A glutamine on a helix is the landmark of this site on a putative quinol monooxygenase from Desulfosediminicola. The starting nanobody hydrogen-bonds to it through CDR3, a loop that also lies along a neighbouring strand. All structures and binding outcomes here are computed predictions, and none comes from an assay.

Target: MNTVYVTATVKAKPGMEKSLARELSAVVPKVRSEKGCLRYDLHISTDDVSTFLFYEIWESKEALEAHAKAPTLTTLQEKIADMIVSGEVRTWSEMNILM

Starting nanobody: QVQLQESGGGLVQAGGSLRLSCAASGSISSIYVMGWYRQAPGKEREFVAGIFDDGRTYYADSVKGRFTISRDNAKNTVYLQMNSLKPEDTAVYYCAVSTEALSWVFLKFGTNFLYWGQGTQVTVSS

Backbone model:
């Protein structure tokens, strides 16, 4: 069982920044209650107010896959499809750093 | 490491049909989504169609009703049936594969694909 770290970035169309932020903010409590969600935090870029970042930790790949198919996320993506100009998701493993 | 082998491109008259295939091989644990993209000379690469492991499909508006994407999970192969071809469909068509959970929104922009084919030329003459 391997914990999965995720960064997901979306960039709003010009003029859609507030609408996108509202939709993204609304799902955070719902996703945090999903099985296997260890962290789900929304951030806004300090130098580009149109860019948002989710930082996520899932207890397993299976938990992340279930999240990807869950109605909360699929409904969100339908709502925001015309609000964004780009997006990217990356997965990460924690590196073992010796002291 | 995943390798993608595209086939089925060629020259066809307007109104004709072509079927593209893309077979994935190599170190494959699970293929979550497969997609087709195209790039015409002097233009940016654009999304054509995508299909997820659960059968969900998505199409660019310019190809809806004319193109059909399908996949054979046992063969790790994706197909693009292209009907009613128009000269504006002329492009190099690229296959792409992701083994990560990728939503259709990110599929639309072509981000997050680690594995891309070399492309196959489709030319539609008037």
């Amino acid at each position: 069982m391997n914990t999965v770290y995720v960064t997901a970035t979306v960039k709003a169309k010009p003029g859609m920044e507030k609408s996108l932020a509202r939709e993204l903010s609304a799902v955070v409590p719902k996703v945090r209650s999903e099985k296997g969600c260890l962290r789900y935090d929304l951030h806004i870029s300090t130098d580009d107010v149109s860019t948002f970042l989710f930082y996520e930790i899932w207890e397993s790949k299976e938990a992340l896959e279930a999240h990807a198919k869950a109605p909360t996320l699929t409904t969100l993506q339908e709502k925001i499809a015309d609000m964004i100009v780009s997006g990217e998701v990356r997965t990460w493993s924690e590196m073992n750093i010796l002291m | 490491q995943v390798q993608l082998q595209e086939s089925g491109g060629g020259l066809v008259q307007a109104g004709g049909s072509l079927r593209l295939s893309c077979a994935a091989s190599g170190s494959i644990s699970s293929i979550y989504v497969m997609g087709w993209y195209r790039q015409a000379p002097g233009k940016e690469r654009e999304f054509v169609a995508g299909i997820f492991d659960d059968g969900r499909t998505y199409y660019a508006d310019s190809v809806k009703g004319r193109f059909t994407i399908s996949r054979d999970n046992a063969k790790n192969t994706v197909y693009l049936q292209m009907n009613s071809l128009k000269p504006e469909d002329t492009a190099v068509y690229y296959c792409a594969v992701s083994t990560e959970a990728l939503s259709w929104v990110f599929l639309k922009f072509g981000t997050n694909f680690l594995y891309w084919g070399q492309g196959t030329q489709v030319t539609v003459s008037s």

Numbering is sequential along each chain, not an antibody scheme, and that glutamine is Gln77. Below, Val10 and residues 61 to 91 are the target's, and all others are the binder's.

## Candidate 1: Ser103→Gly

The predicted verdict on Ser103→Gly is a roughly equivalent binder, so the starting design stays. Glycine gives up serine's hydrogen bond to target Gln77, but Trp104 now packs there and bonds through its backbone, which may compensate.

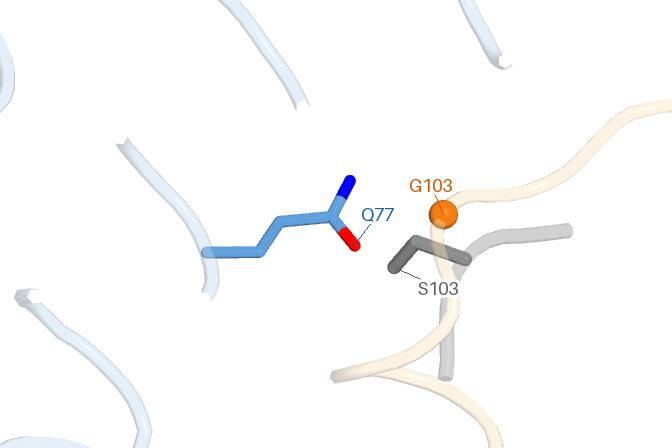
Ser103→Gly beside target Gln77, with the old side chain gray, the new one orange and target residues blue. Dashes in these pictures mark polar contacts in a single prediction; a bond that most other predictions lack is treated as absent in the text.

## Candidate 2: Tyr32→Arg

Compared with the starting design, Tyr32→Arg shows a loss of predicted affinity. The CDR1 tyrosine rests against target Glu65, while the arginine variant cannot be placed reliably. An opposite charge looks attractive, but may be a poor substitute for the ring's packing.

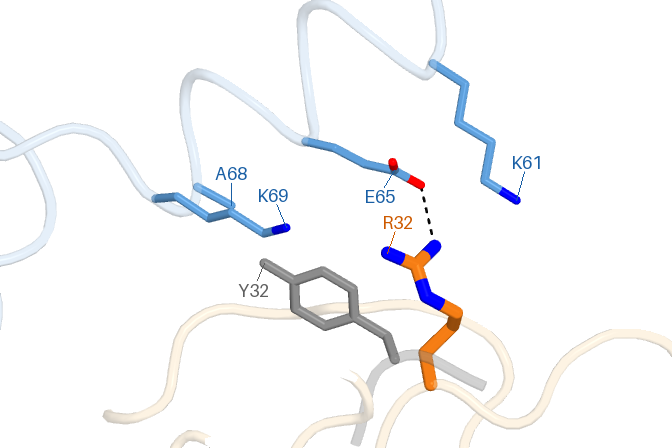
Tyr32→Arg with target Lys61, Glu65, Ala68 and Lys69.

## Candidate 3: Gly110→Pro

Gly110→Pro is expected to bind more strongly than the starting design, and is carried forward. Neither residue holds a steady contact with the target. Around it, Thr99 gains a backbone hydrogen bond to Lys61, Ala101 meets Glu65 and Trp104 meets Gln77, while Thr111 loses its bond to Gly87 and Asn112 its packing on Val89. Proline restricts the backbone, so it may favor a loop shape that fits the site.

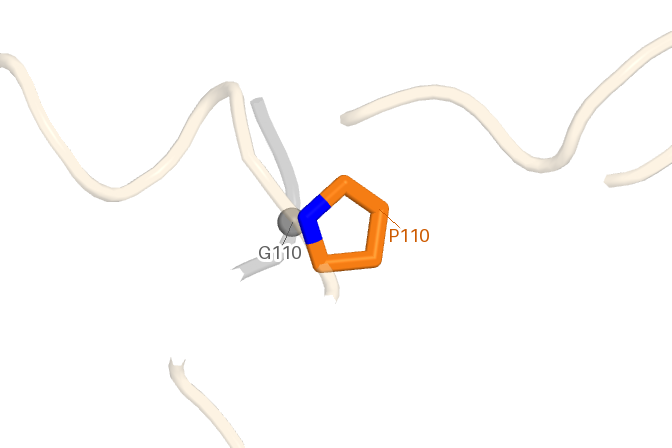
Gly110→Pro, with no target residue near enough to draw.

## Candidate 4: Trp104→Asn and Val105→Ala

With Trp104→Asn and Val105→Ala, modelled binding is worse than for the best design so far. Tryptophan hydrogen-bonds to target Gln77 and covers Glu78 and Ala81, whereas asparagine only grazes Gln77. Alanine keeps Gln77 but no longer reaches Ala81. Lost packing on the helix is the likely cost, though neither mutation is isolated.

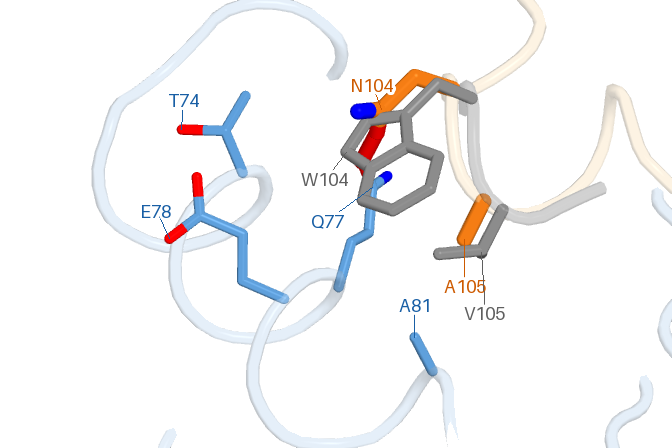
Trp104→Asn and Val105→Ala with target Gln77, Glu78 and Ala81.

## Candidate 5: Leu114→Asp

The Leu114→Asp variant is predicted to lose affinity. Neither side chain has a stable target contact, so the effect is probably indirect. Thr99 loses its bond to target Lys61 while Glu100 gains one to Thr91, a trade that does not clearly explain the result.

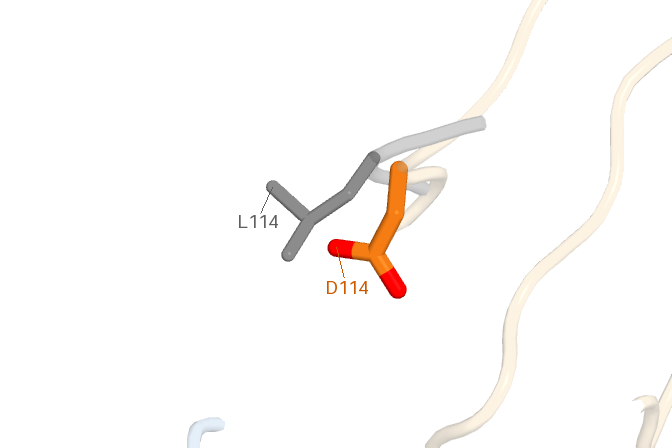
Leu114→Asp, with no target residue within drawing range.

## Candidate 6: Ser30→Gly and Phe109→Leu

Given Ser30→Gly and Phe109→Leu, expected binding is greatly diminished. Position 30 loses only a glancing contact with target Lys61. Phe109 spans Ile84 through Gly87, and leucine falls short of Gly87. Trp104 also leaves Ala81 and bonds to Ala68, suggesting that the loop shifts without the flat ring, though either mutation could contribute.

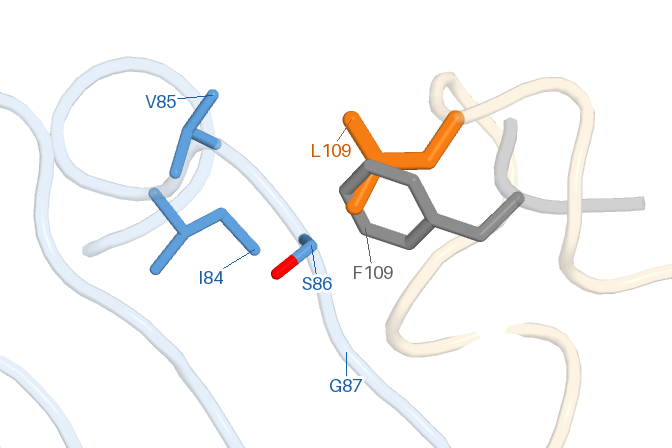
Phe109→Leu against target Ile84 through Gly87.

## Candidate 7: Glu100→Arg and Thr111→Arg

For Glu100→Arg with Thr111→Arg, the computed verdict is an improved binder, and both join Pro110. Position 100 trades packing on target Thr91 for a hydrogen bond to the Val89 backbone. Position 111 trades a backbone bond to Arg90 for packing on Glu88. More positive charge may suit this glutamate-bearing strand, although no salt bridge appears and neither arginine can be credited alone.

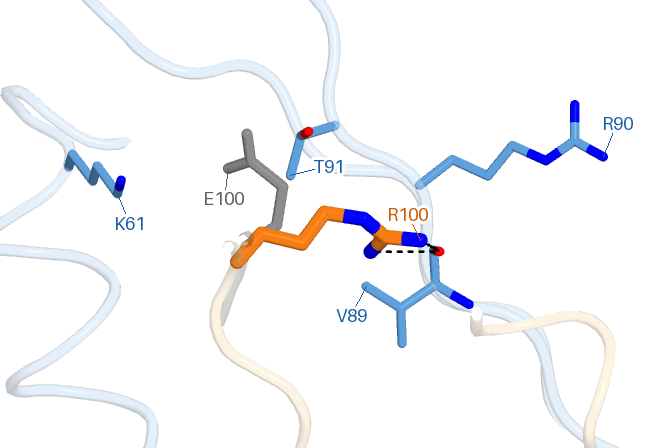
Glu100→Arg with target Lys61, Val89, Arg90 and Thr91.

## Candidate 8: Val105→Pro and Lys108→Trp

Against the best design so far, Val105→Pro with Lys108→Trp shows a large loss of predicted affinity. Proline keeps target Gln77 but loses Ala81 and Ile84, and tryptophan fails to replace lysine's hydrogen bond to the Ala81 backbone. Trp104's backbone bond to Gln77 also goes, so the grip on the helix probably loosens.

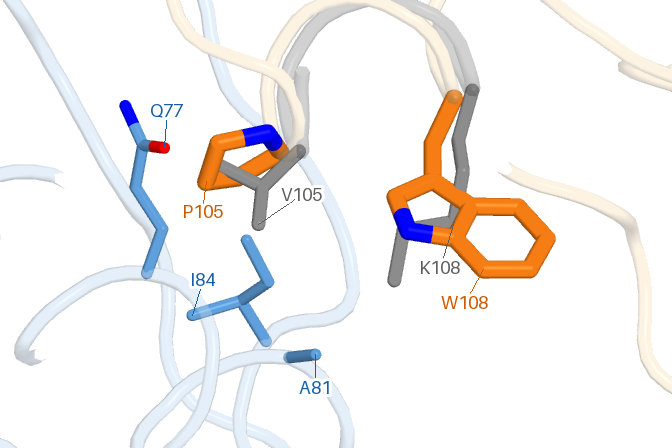
Val105→Pro and Lys108→Trp near target Gln77, Ala81 and Ile84.

## Candidate 9: Trp104→Asn and Phe109→His

Trp104→Asn with Phe109→His is expected to bind far more weakly. The original rings cover target Gln77 and Ala81, and Ile84 through Gly87, respectively. The variant has no dependable pose, but smaller, more polar residues plausibly weaken both patches at once.

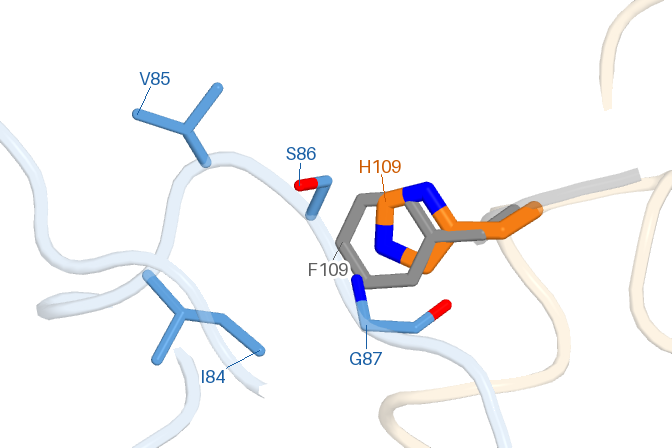
Phe109→His with target Ile84 through Gly87.

## Candidate 10: Val105→Phe and Phe109→Tyr

With Val105→Phe and Phe109→Tyr in place, the target is predicted to be engaged less well. Tyrosine keeps phenylalanine's contacts, while Phe105 reaches target Ile80 but loses Ala81. Trp104 loses Ala81 too, along with its backbone bond to Gln77. Bulk at 105 may displace the loop, though the new hydroxyl could also matter.

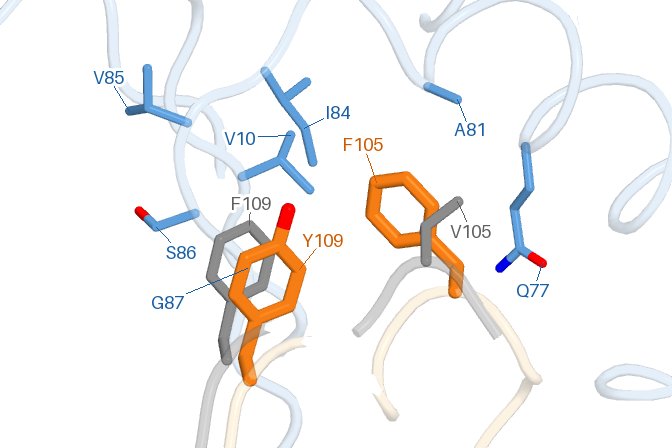
Val105→Phe and Phe109→Tyr with target Gln77, Ala81 and Ile84 through Gly87.

## Candidate 11: Arg100→Glu and Ala101→Glu

Arg100→Glu with Ala101→Glu is computed to lose a great deal of affinity. Position 100 bonds to target Thr91 instead of the Val89 backbone, and position 101 moves from Glu65 to Leu64 and Ala68. Repulsion from Glu65 may add to the cost of removing the arginine.

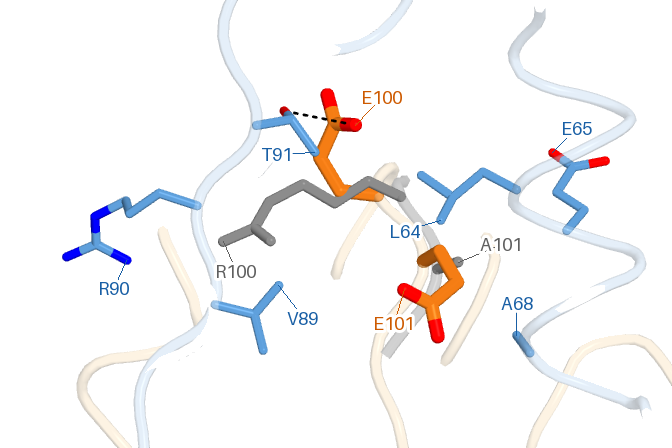
Arg100→Glu and Ala101→Glu with target Leu64, Glu65, Ala68, Val89 and Thr91.

## Candidate 12: Arg56→Tyr and Ser103→Asn

Given Arg56→Tyr and Ser103→Asn, modelled binding is diminished. Position 56 loses a faint contact with target Lys69, while Asn103 keeps Gln77, adds Leu73 and bonds to the Ala68 backbone. Binder Asp53 ends up near the like-charged Glu65, which may offset those additions.

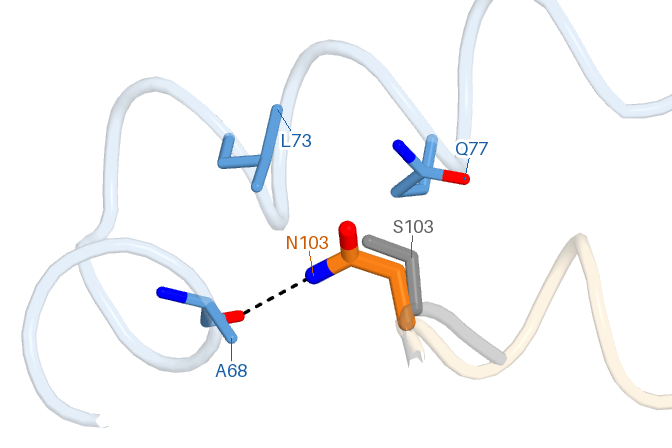
Ser103→Asn with target Ala68, Leu73 and Gln77.

## Candidate 13: Ser103→Asp and Phe109→Ile

The prediction for Ser103→Asp with Phe109→Ile is a severely impaired binder. Aspartate loses target Gln77, and branched isoleucine keeps Ile84 and Ser86 but misses Val85 and Gly87. Trp104 gives up its Gln77 bonds and shifts toward Ala68. A similar shift accompanies Leu109, hinting that the ring helps seat the loop.

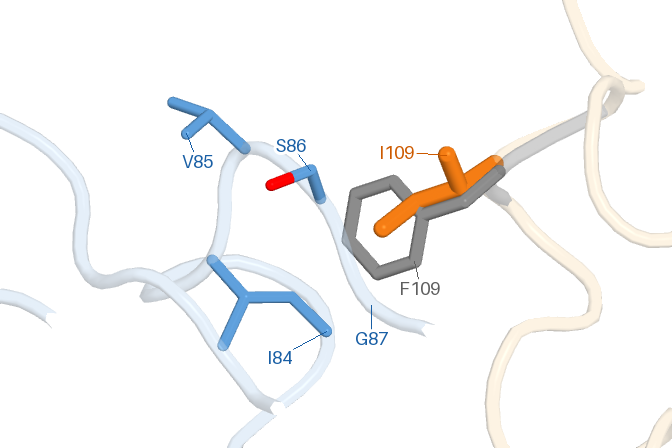
Phe109→Ile at target Ile84 through Gly87, with the old binder overlaid on the new pose.

## Candidate 14: Phe106→Arg and Phe109→Trp

Relative to the best design so far, Phe106→Arg with Phe109→Trp shows a steep drop in predicted affinity. Phe106 normally sits on target Val10, Gly87 and Val89, next to Phe109's patch. No trustworthy pose emerges, so a charge among valines and an oversized ring are only possible explanations.

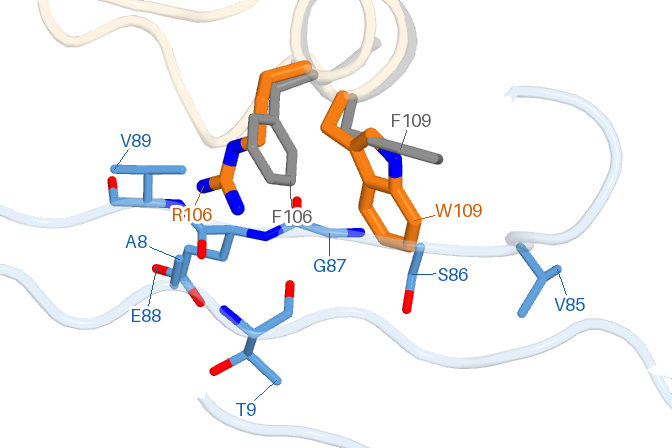
Phe106→Arg and Phe109→Trp overlaid on the earlier pose, beside target Val85 through Val89.

## Candidate 15: Ser103→Lys

Ser103→Lys is expected to bind about on par with the best design so far, and is not kept. Lysine retains target Gln77, adds Ala68 and Leu73, and hydrogen-bonds to His67, but Trp104 loses a bond to Gln77. As with glycine here, gains and losses seem to cancel.

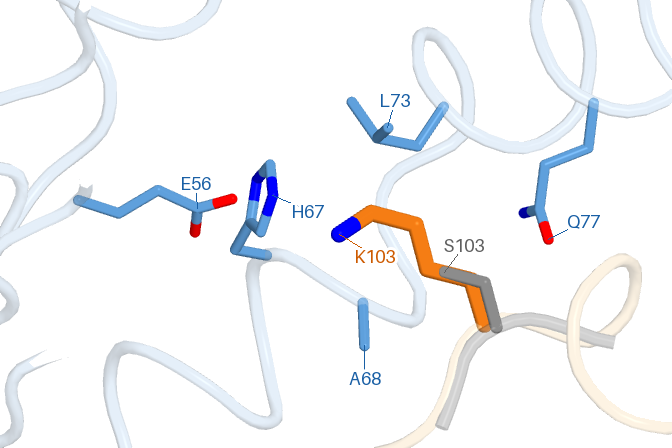
Ser103→Lys with target His67, Ala68, Leu73 and Gln77.

## Candidate 16: Ala101→Glu and Asn112→Lys

With Ala101→Glu and Asn112→Lys, computed binding is far worse, and the pose is uncertain. Ala101 normally touches target Glu65, while Asn112 bonds to the backbone of Gly87 and Val89. Lysine cannot both donate and accept hydrogen bonds as an amide does, and glutamate may be repelled by Glu65, so either could be responsible.

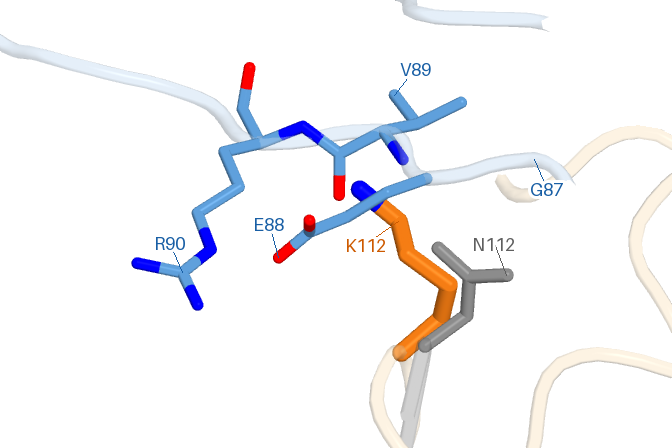
Asn112→Lys overlaid on the earlier pose, beside target Gly87 through Arg90.

## Candidate 17: Val105→Ile and Lys108→Arg

Val105→Ile with Lys108→Arg is predicted to gain affinity, and both are kept. Isoleucine retains target Gln77, Ala81 and Ile84, adds Ile80 and bonds to Gln77 through its backbone. Arginine preserves the bond to the Ala81 backbone. Ser103 and Trp104 give up some helix contacts, but fuller packing at 105 may outweigh that, although the mutations are not tested separately.

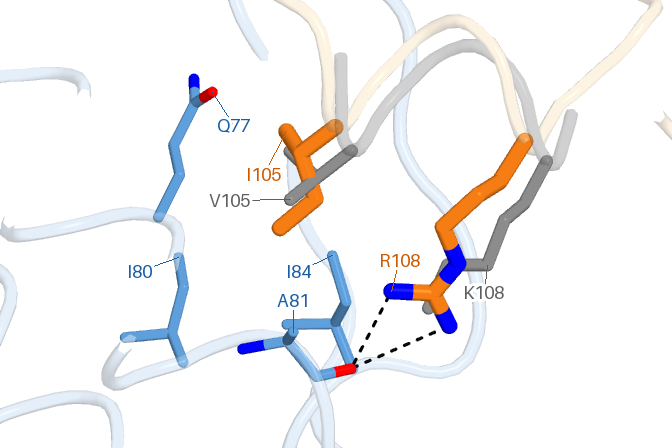
Val105→Ile and Lys108→Arg with target Gln77, Ile80, Ala81 and Ile84.

## What this target wants

Candidate 17 is the best overall, with far better predicted binding than the start. It carries Glu100→Arg, Val105→Ile, Lys108→Arg, Gly110→Pro and Thr111→Arg.

Final nanobody: QVQLQESGGGLVQAGGSLRLSCAASGSISSIYVMGWYRQAPGKEREFVAGIFDDGRTYYADSVKGRFTISRDNAKNTVYLQMNSLKPEDTAVYYCAVSTRALSWIFLRFPRNFLYWGQGTQVTVSS

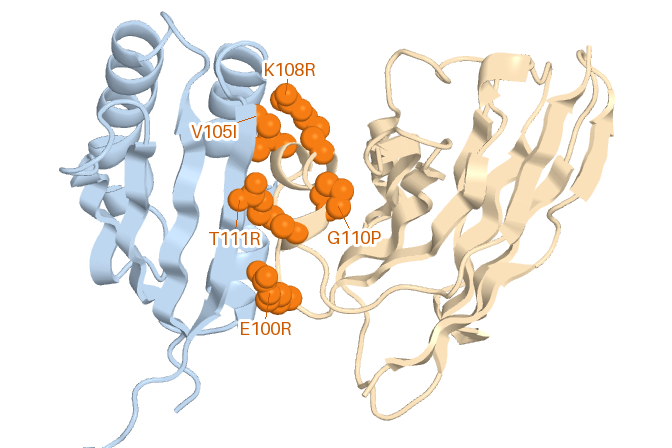
The final complex, with the target pale blue, the binder pale orange and side chains that differ from the start as orange spheres.

On the helix around target Gln77, the predictions favor tryptophan at 104, a medium branched hydrophobe at 105 and a long hydrogen-bond donor at 108. Along the strand, they favor phenylalanines at 106 and 109, an amide at 112 to bond to the backbone, and the arginine pair at 100 and 111. Proline at 110 appears to support the loop between them. On the other helix, Tyr32 and a small Ala101 sit against target Glu65, while Asp53 and Asp54 form salt bridges with Lys69.

Position 103 accepts glycine or lysine without predicted benefit, so extra contacts alone are no guide. The predictions disfavor arginine at 32 and aspartate at 114. On the evidence of paired mutations only, they also argue against glutamate at 101, shrinking Trp104, putting alanine, proline or phenylalanine at 105, and replacing Phe106, Asn112 or especially Phe109.